The target was a polymerase beta nucleotidyltransferase domain-containing protein from Pasteurellaceae, or possibly one domain of it: MDNFGLSIRATETIQNILKKYPEVEQAIIYGSRAKGNYREGSDIDLTLKGNHLTRSILSKIWLDLDDSNSPYLFDLSIYHELSNQDLVEHINRVGKLFYQRIT

The starting binder was a nanobody: EVQLVESGGGLVQPGGSLTLSCAASGSISDIIASAWYRQAPGKKRELVAGIYIGGDLSYADSVKGRFTISRDNAKNSVYLQMNSLRAEDTAVYYCAVMTMVSLVKMHWGQGTLVTVSS

The site centered on a helical stretch of the target from Arg55 to Asp66, where hydrophobic Leu58, Trp62 and Leu63 lay among polar residues, beside a strand from Asp75 to Ile78. The nanobody's CDR1 and CDR2 loops met the helix, CDR3 spanned helix and strand, and its framework reached target Asp66 and Asn69. Numbering is sequential along each chain and follows no antibody scheme. All structures and binding changes were computed, not measured, with each variant judged by its predicted interface.

The first trial put arginine in place of Ser102 in CDR3, and computed binding went down. The serine had only grazed target Leu76, Ser77 and Leu82. The mutant could not be placed reliably on the target, so a lack of room for the long, charged side chain is only a possible explanation.

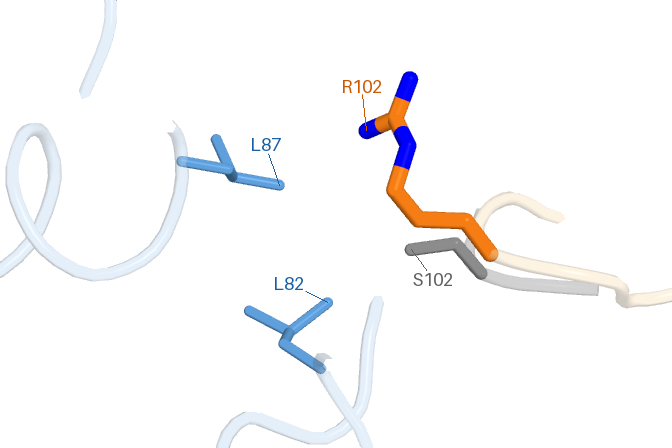
Arginine (orange) in place of binder Ser102 (gray), with target Leu82 and Leu87 (blue). These views use one predicted model apiece and draw its polar contacts as dashes; some don't hold up in repeat predictions, and the text doesn't count them.

Leucine in place of Tyr52, in CDR2, scored below the starting design. The tyrosine had rested against target Ser59, Lys60 and Leu63, while the leucine variant yielded no dependable structure. A purely hydrocarbon side chain may have been a poor match for this partly polar patch.

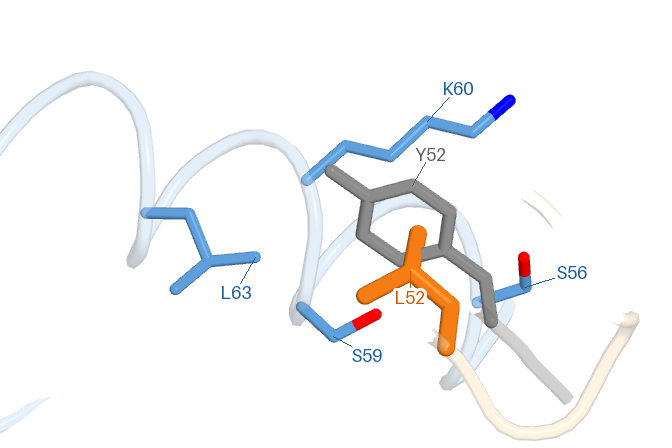
Leucine in place of binder Tyr52, with target Ser56, Ser59, Lys60 and Leu63.

Arginine in place of Ser58, in CDR2, was predicted to stabilize the complex. The serine had made no lasting contact, whereas arginine lay against target Leu63 and Asp64 and formed salt bridges with Asp64 and Asp67. Its length and positive charge apparently brought an unused acidic patch within reach. This variant became the working design.

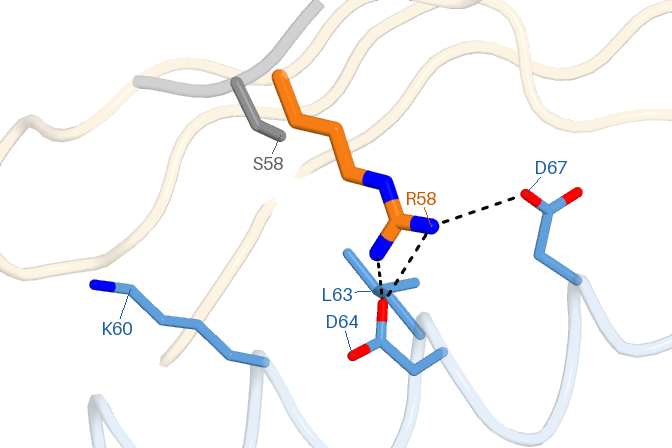
Arginine in place of binder Ser58, with target Leu63, Asp64 and Asp67.

With leucine in place of Met100, in CDR3, computed binding went up, and the mutation was kept. Leucine preserved the packing against target Arg55 and Leu58 and the backbone hydrogen bond to Arg55, but gave up contact with Ile78. The contacts do not explain the gain, although a less flexible side chain may cost less to hold still.

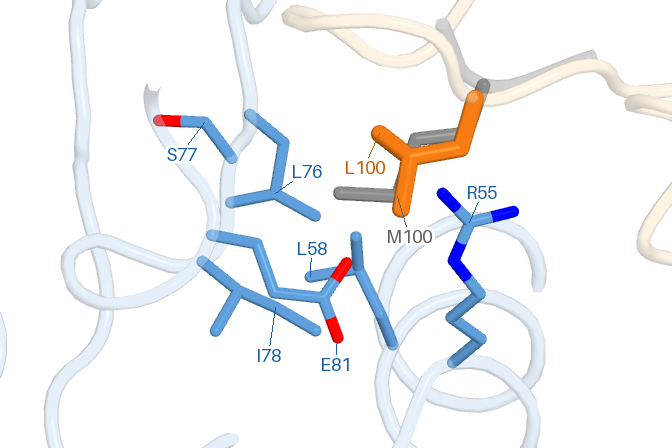
Leucine in place of binder Met100, with target Arg55, Leu58 and Ile78.

Lysine in place of Leu103, in CDR3, left computed binding essentially unchanged. Lysine still lay against target Asp75 and added a salt bridge to it, while binder Lys44 lost a hydrogen bond to target Asn69. The new ion pair may have done little more than repay that loss and the cost of shedding water. The working design retained leucine.

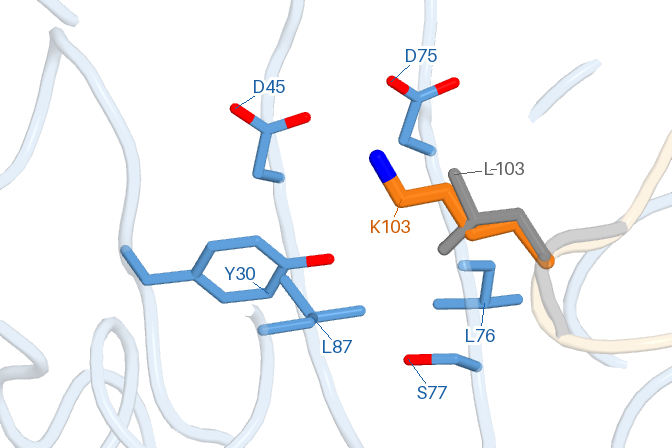
Lysine in place of binder Leu103, with target Tyr30, Asp45 and Asp75.

Leucine in place of the binder's Arg58 was computed to be strongly unfavorable. The salt bridges to target Asp64 and Asp67 vanished, and leucine found no stable contact, even with hydrophobic Leu63. It seemed to lack both the reach and the charge for this position, and arginine stayed.

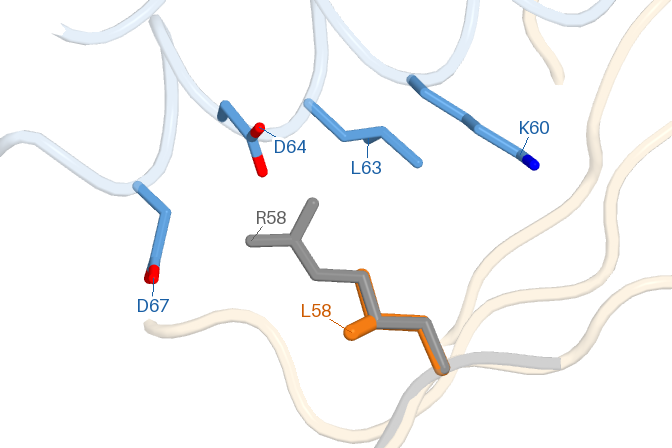
Leucine in place of binder Arg58, with target Leu63, Asp64 and Asp67.

Aspartate in place of Tyr52, in CDR2, scored above the working design and was carried forward. The ring's packing along the helix gave way to a salt bridge with target Lys60, plus a hydrogen bond and packing with Ser56. Binder Arg58 gained a hydrogen bond to the backbone of target Lys60 but lost its bridge to Asp67, and binder Leu100 lost its backbone hydrogen bond to target Arg55. Set beside the leucine trial at position 52, this suggested that polar complementarity mattered more here than hydrophobic surface.

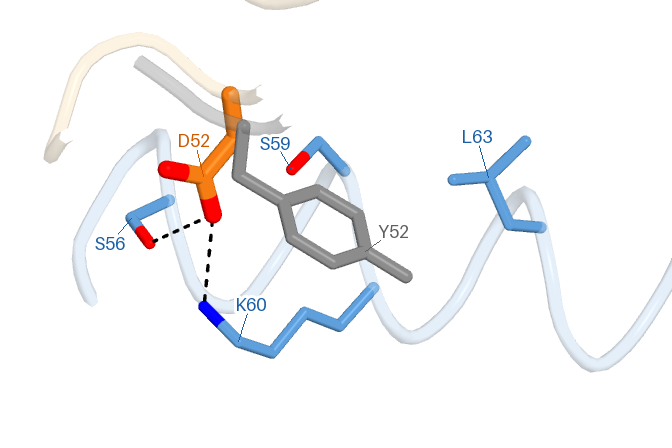
Aspartate in place of binder Tyr52, with target Ser56, Ser59, Lys60 and Leu63.

With aspartate in place of Gly54, in CDR2, computed binding went down sharply. Glycine had had no regular partner, whereas aspartate bonded to target Ser56 and Lys60, both already engaged by the loop. Binder Asp52 lost its hydrogen bond to the serine, and binder Asp56 its packing against the lysine, though some contacts formed elsewhere. The clustered carboxylates may have competed and repelled one another, or the loop may have needed glycine's flexibility.

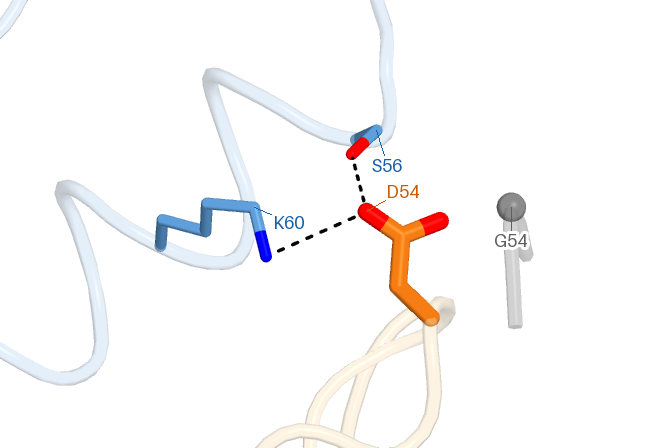
Aspartate in place of binder Gly54, with target Ser56 and Lys60.

Glycine in place of Leu100, in CDR3, was far inferior by the score. The mutation removed the side chain that had covered target Arg55 and Leu58, and no trustworthy arrangement of the complex emerged. Lost packing and a looser loop were both plausible causes.

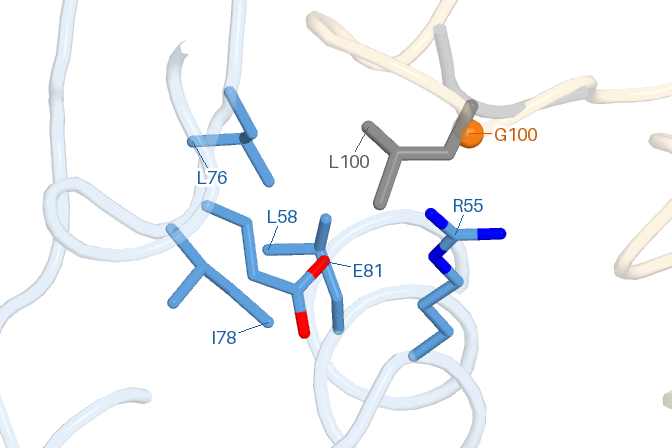
Glycine in place of binder Leu100, with target Arg55 and Leu58.

Tryptophan in place of the binder's Arg58 was predicted to destabilize the complex greatly. The indole lay against target Lys60 and Leu63 but reproduced neither the salt bridge to Asp64 nor the hydrogen bond to the Lys60 backbone. Binder Ile53 also lost contact with target Ser56. Bulk was apparently no substitute for arginine's polar interactions.

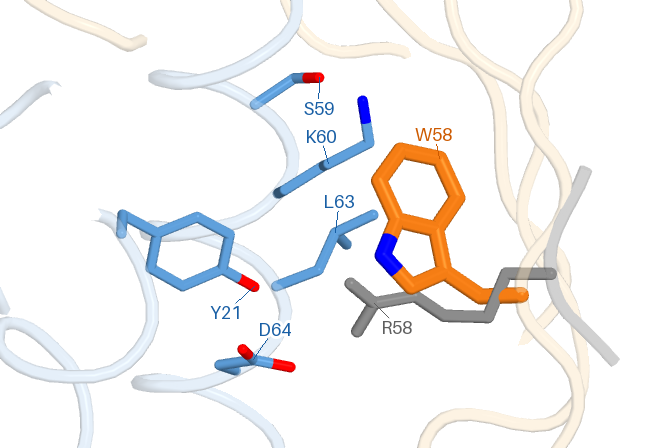
Tryptophan in place of binder Arg58, with target Lys60, Leu63 and Asp64.

Leucine in place of Arg58, tried now in a binder carrying Asp52, scored far below the working design. It merely brushed target Leu63, and the bonds to Asp64 and the Lys60 backbone were gone. The preference for arginine thus held with either tyrosine or aspartate at binder position 52.

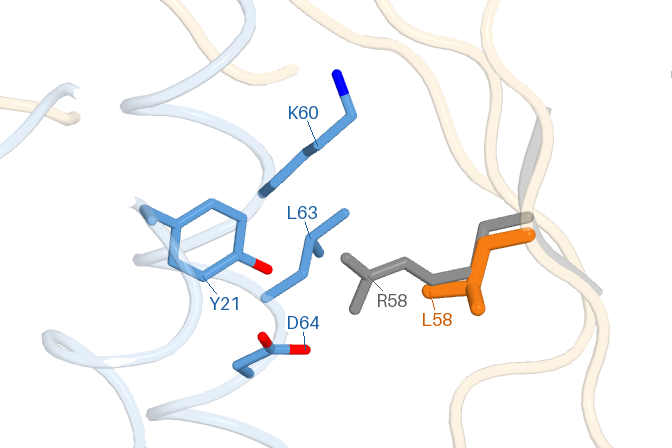
Leucine in place of binder Arg58, with target Tyr21, Lys60, Leu63 and Asp64.

With tryptophan in place of Met106, in CDR3, computed binding went down steeply. Methionine had touched target Trp62, and the larger ring reached Leu63 as well. However, hydrogen bonds were lost from binder Tyr37 to target Asp66 and from binder Arg58 to the target's Lys60 backbone. The added bulk may have pushed neighboring parts of the interface out of alignment.

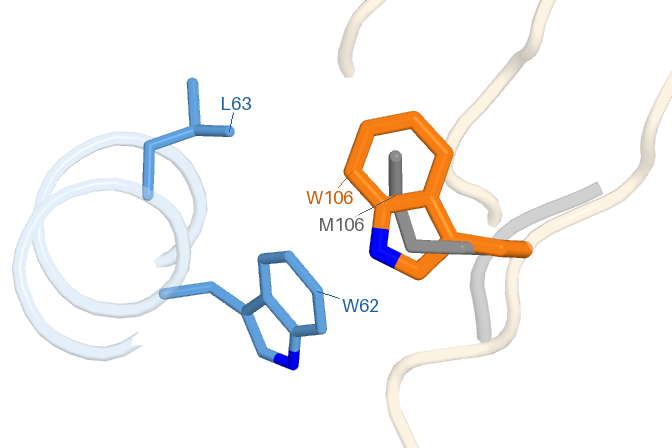
Tryptophan in place of binder Met106, with target Trp62 and Leu63.

Serine in place of Val104, in CDR3, was computed to be highly unfavorable. Valine had nestled among target Leu58, Trp62 and Leu76, with a main-chain hydrogen bond to Leu76. Serine kept that bond and added another to the same backbone, but no longer packed against Leu58 or Trp62, and contacts shifted elsewhere. The extra hydrogen bond probably could not make up for leaving a hydrophobic pocket underfilled.

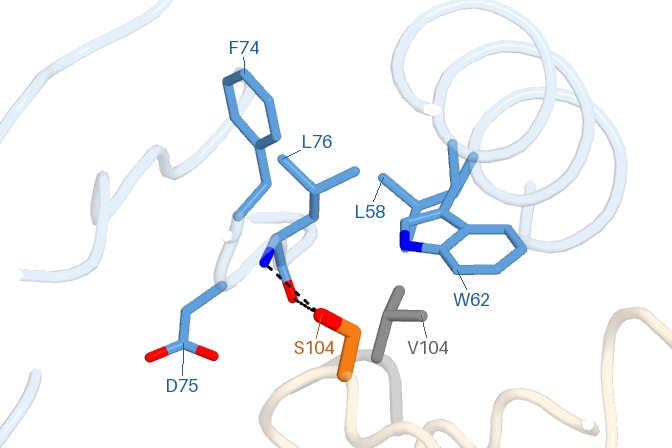
Serine in place of binder Val104, with target Leu58, Trp62 and Leu76.

Alanine in place of the binder's Val104 scored far below the working design. It held on to target Leu76 through packing and the main-chain bond but lost Leu58 and Trp62. Since alanine is nonpolar, the result suggested that removing valine's methyl groups was costly even without introducing a hydroxyl.

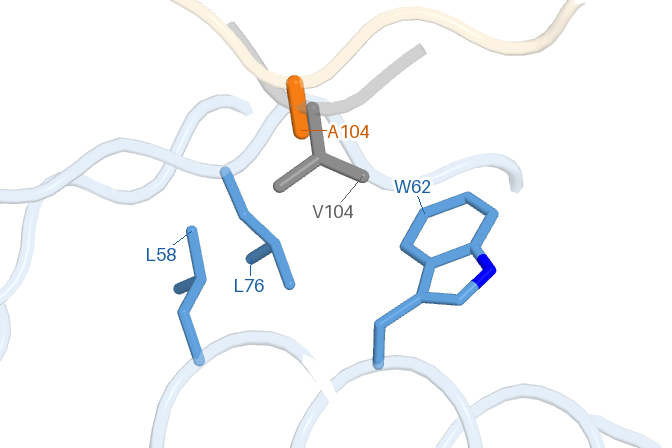
Alanine in place of binder Val104, with target Leu58, Trp62 and Leu76.

Alanine in place of Ile32, in CDR1, was predicted to destabilize the complex severely. Isoleucine had leaned on target Arg55 and Ser59, and without it the binder's placement became uncertain. A lone methyl group was presumably too short to supply that packing.

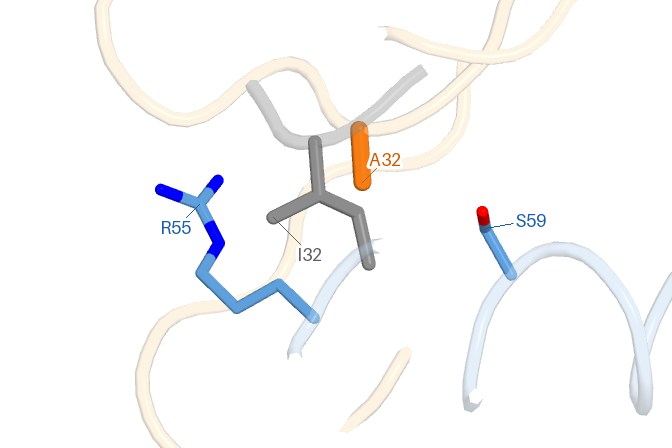
Alanine in place of binder Ile32, with target Arg55 and Ser59.

Phenylalanine in place of the binder's Val104 was greatly inferior by the score. There was no reliable structure to inspect, but the ring may have been too large for the space valine occupied among target Leu58, Trp62 and Leu76. Together with serine and alanine, it pointed to a narrow tolerance for size.

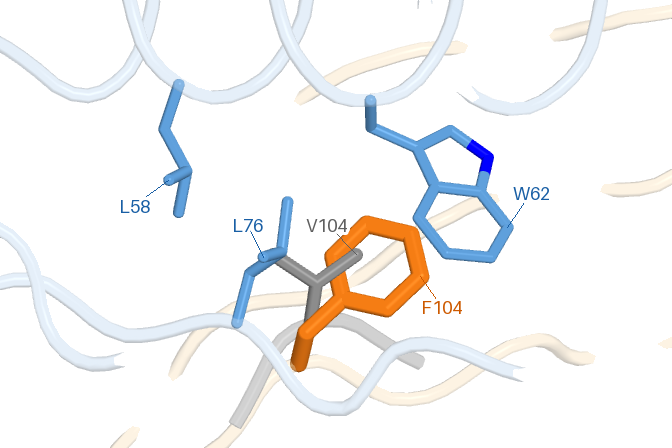
Phenylalanine in place of binder Val104, with target Leu58, Trp62 and Leu76.

Threonine in place of Ser102, in CDR3, was computed to be favorable and joined the working design. Both residues only skimmed target Leu76, Ser77 and Leu82, and threonine exchanged a faint contact with Asn84 for one with Leu87. Such light contacts offer no firm explanation. The added methyl may have suited the nearby leucines or steadied the loop, without demanding as much room as arginine.

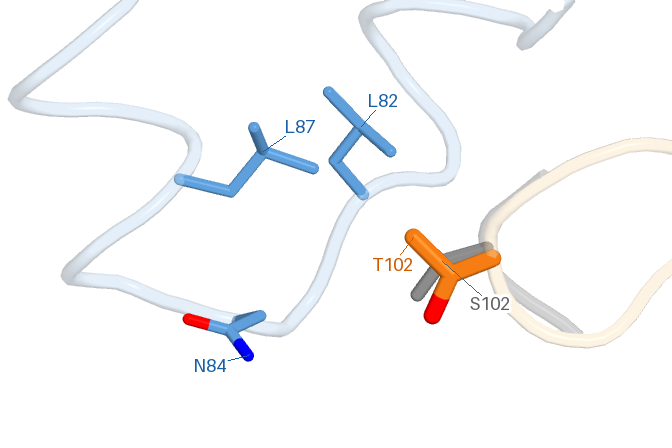
Threonine in place of binder Ser102, with target Leu82, Asn84 and Leu87.

With proline in place of Leu103, in CDR3, computed binding went down by a wide margin. Contact with target Asp75 persisted, and binder Thr102 even settled against target Leu82, so the contacts do not account for the loss. Proline may have strained the backbone next to the point where binder Val104 paired with the target strand.

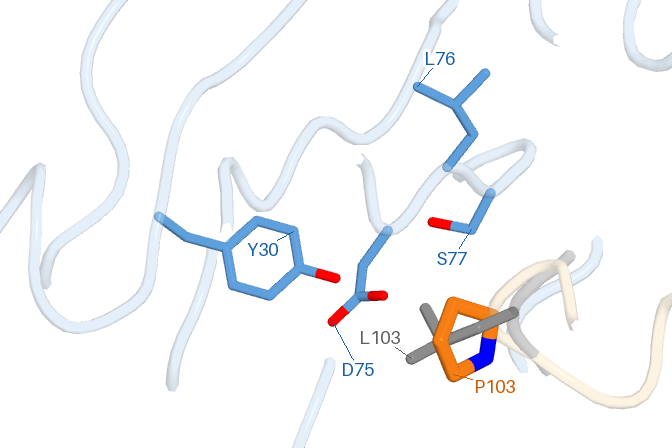
Proline in place of binder Leu103, with target Asp75, Leu76 and Ser77.

Asparagine in place of Ile32, in CDR1, scored far below the working design. It stayed against target Arg55 and hydrogen-bonded to its backbone but lost Ser59, while binder Met98 lost contact with target Leu63. As with alanine, the likely deficit was isoleucine's branched hydrocarbon surface.

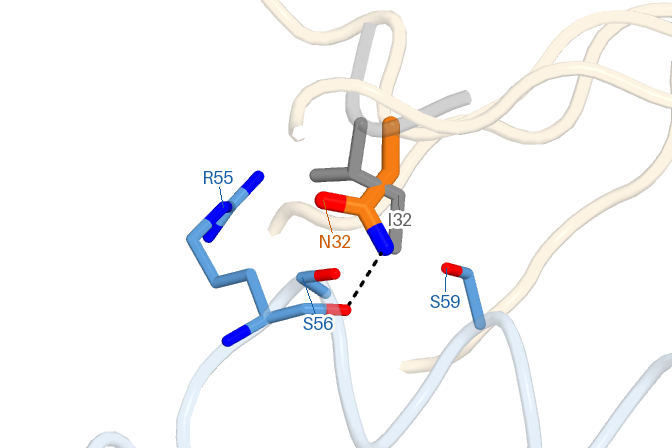
Asparagine in place of binder Ile32, with target Arg55, Ser56 and Ser59.

The best design carried Asp52, Arg58, Leu100 and Thr102, had a confidently predicted interface, and scored far above the start: EVQLVESGGGLVQPGGSLTLSCAASGSISDIIASAWYRQAPGKKRELVAGIDIGGDLRYADSVKGRFTISRDNAKNSVYLQMNSLRAEDTAVYYCAVMTLVTLVKMHWGQGTLVTVSS

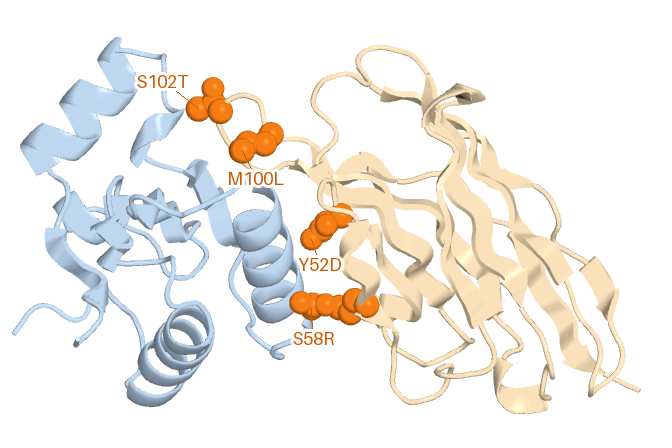
The final complex, with the target pale blue, the binder pale orange and the side chains that differ from the start as orange spheres.

Against this target, the predictions favored closely fitted aliphatic side chains alongside well-placed charges. The binder's Val104 suited the pocket formed by target Leu58, Trp62 and Leu76, while its Leu100 and Ile32 supplied packing around target Arg55. Binder Met98 and Met106 covered target Trp62, and threonine was preferred at the lightly engaged position 102. In CDR2, the favored pairings were aspartate at 52 with target Ser56 and Lys60, and arginine at 58 with target Asp64.

The predictions argued against shrinking the binder's hydrophobic anchors at 32, 100 and 104 to very small residues, or trading their packing for hydrogen bonds at 32 and 104. They also disfavored large aromatic rings at 58, 104 and 106, leucine at 52 and 58, a further carboxylate at 54, arginine at 102 and proline at 103. A new contact was not enough to raise computed binding, and it had to be weighed against whatever the mutation displaced.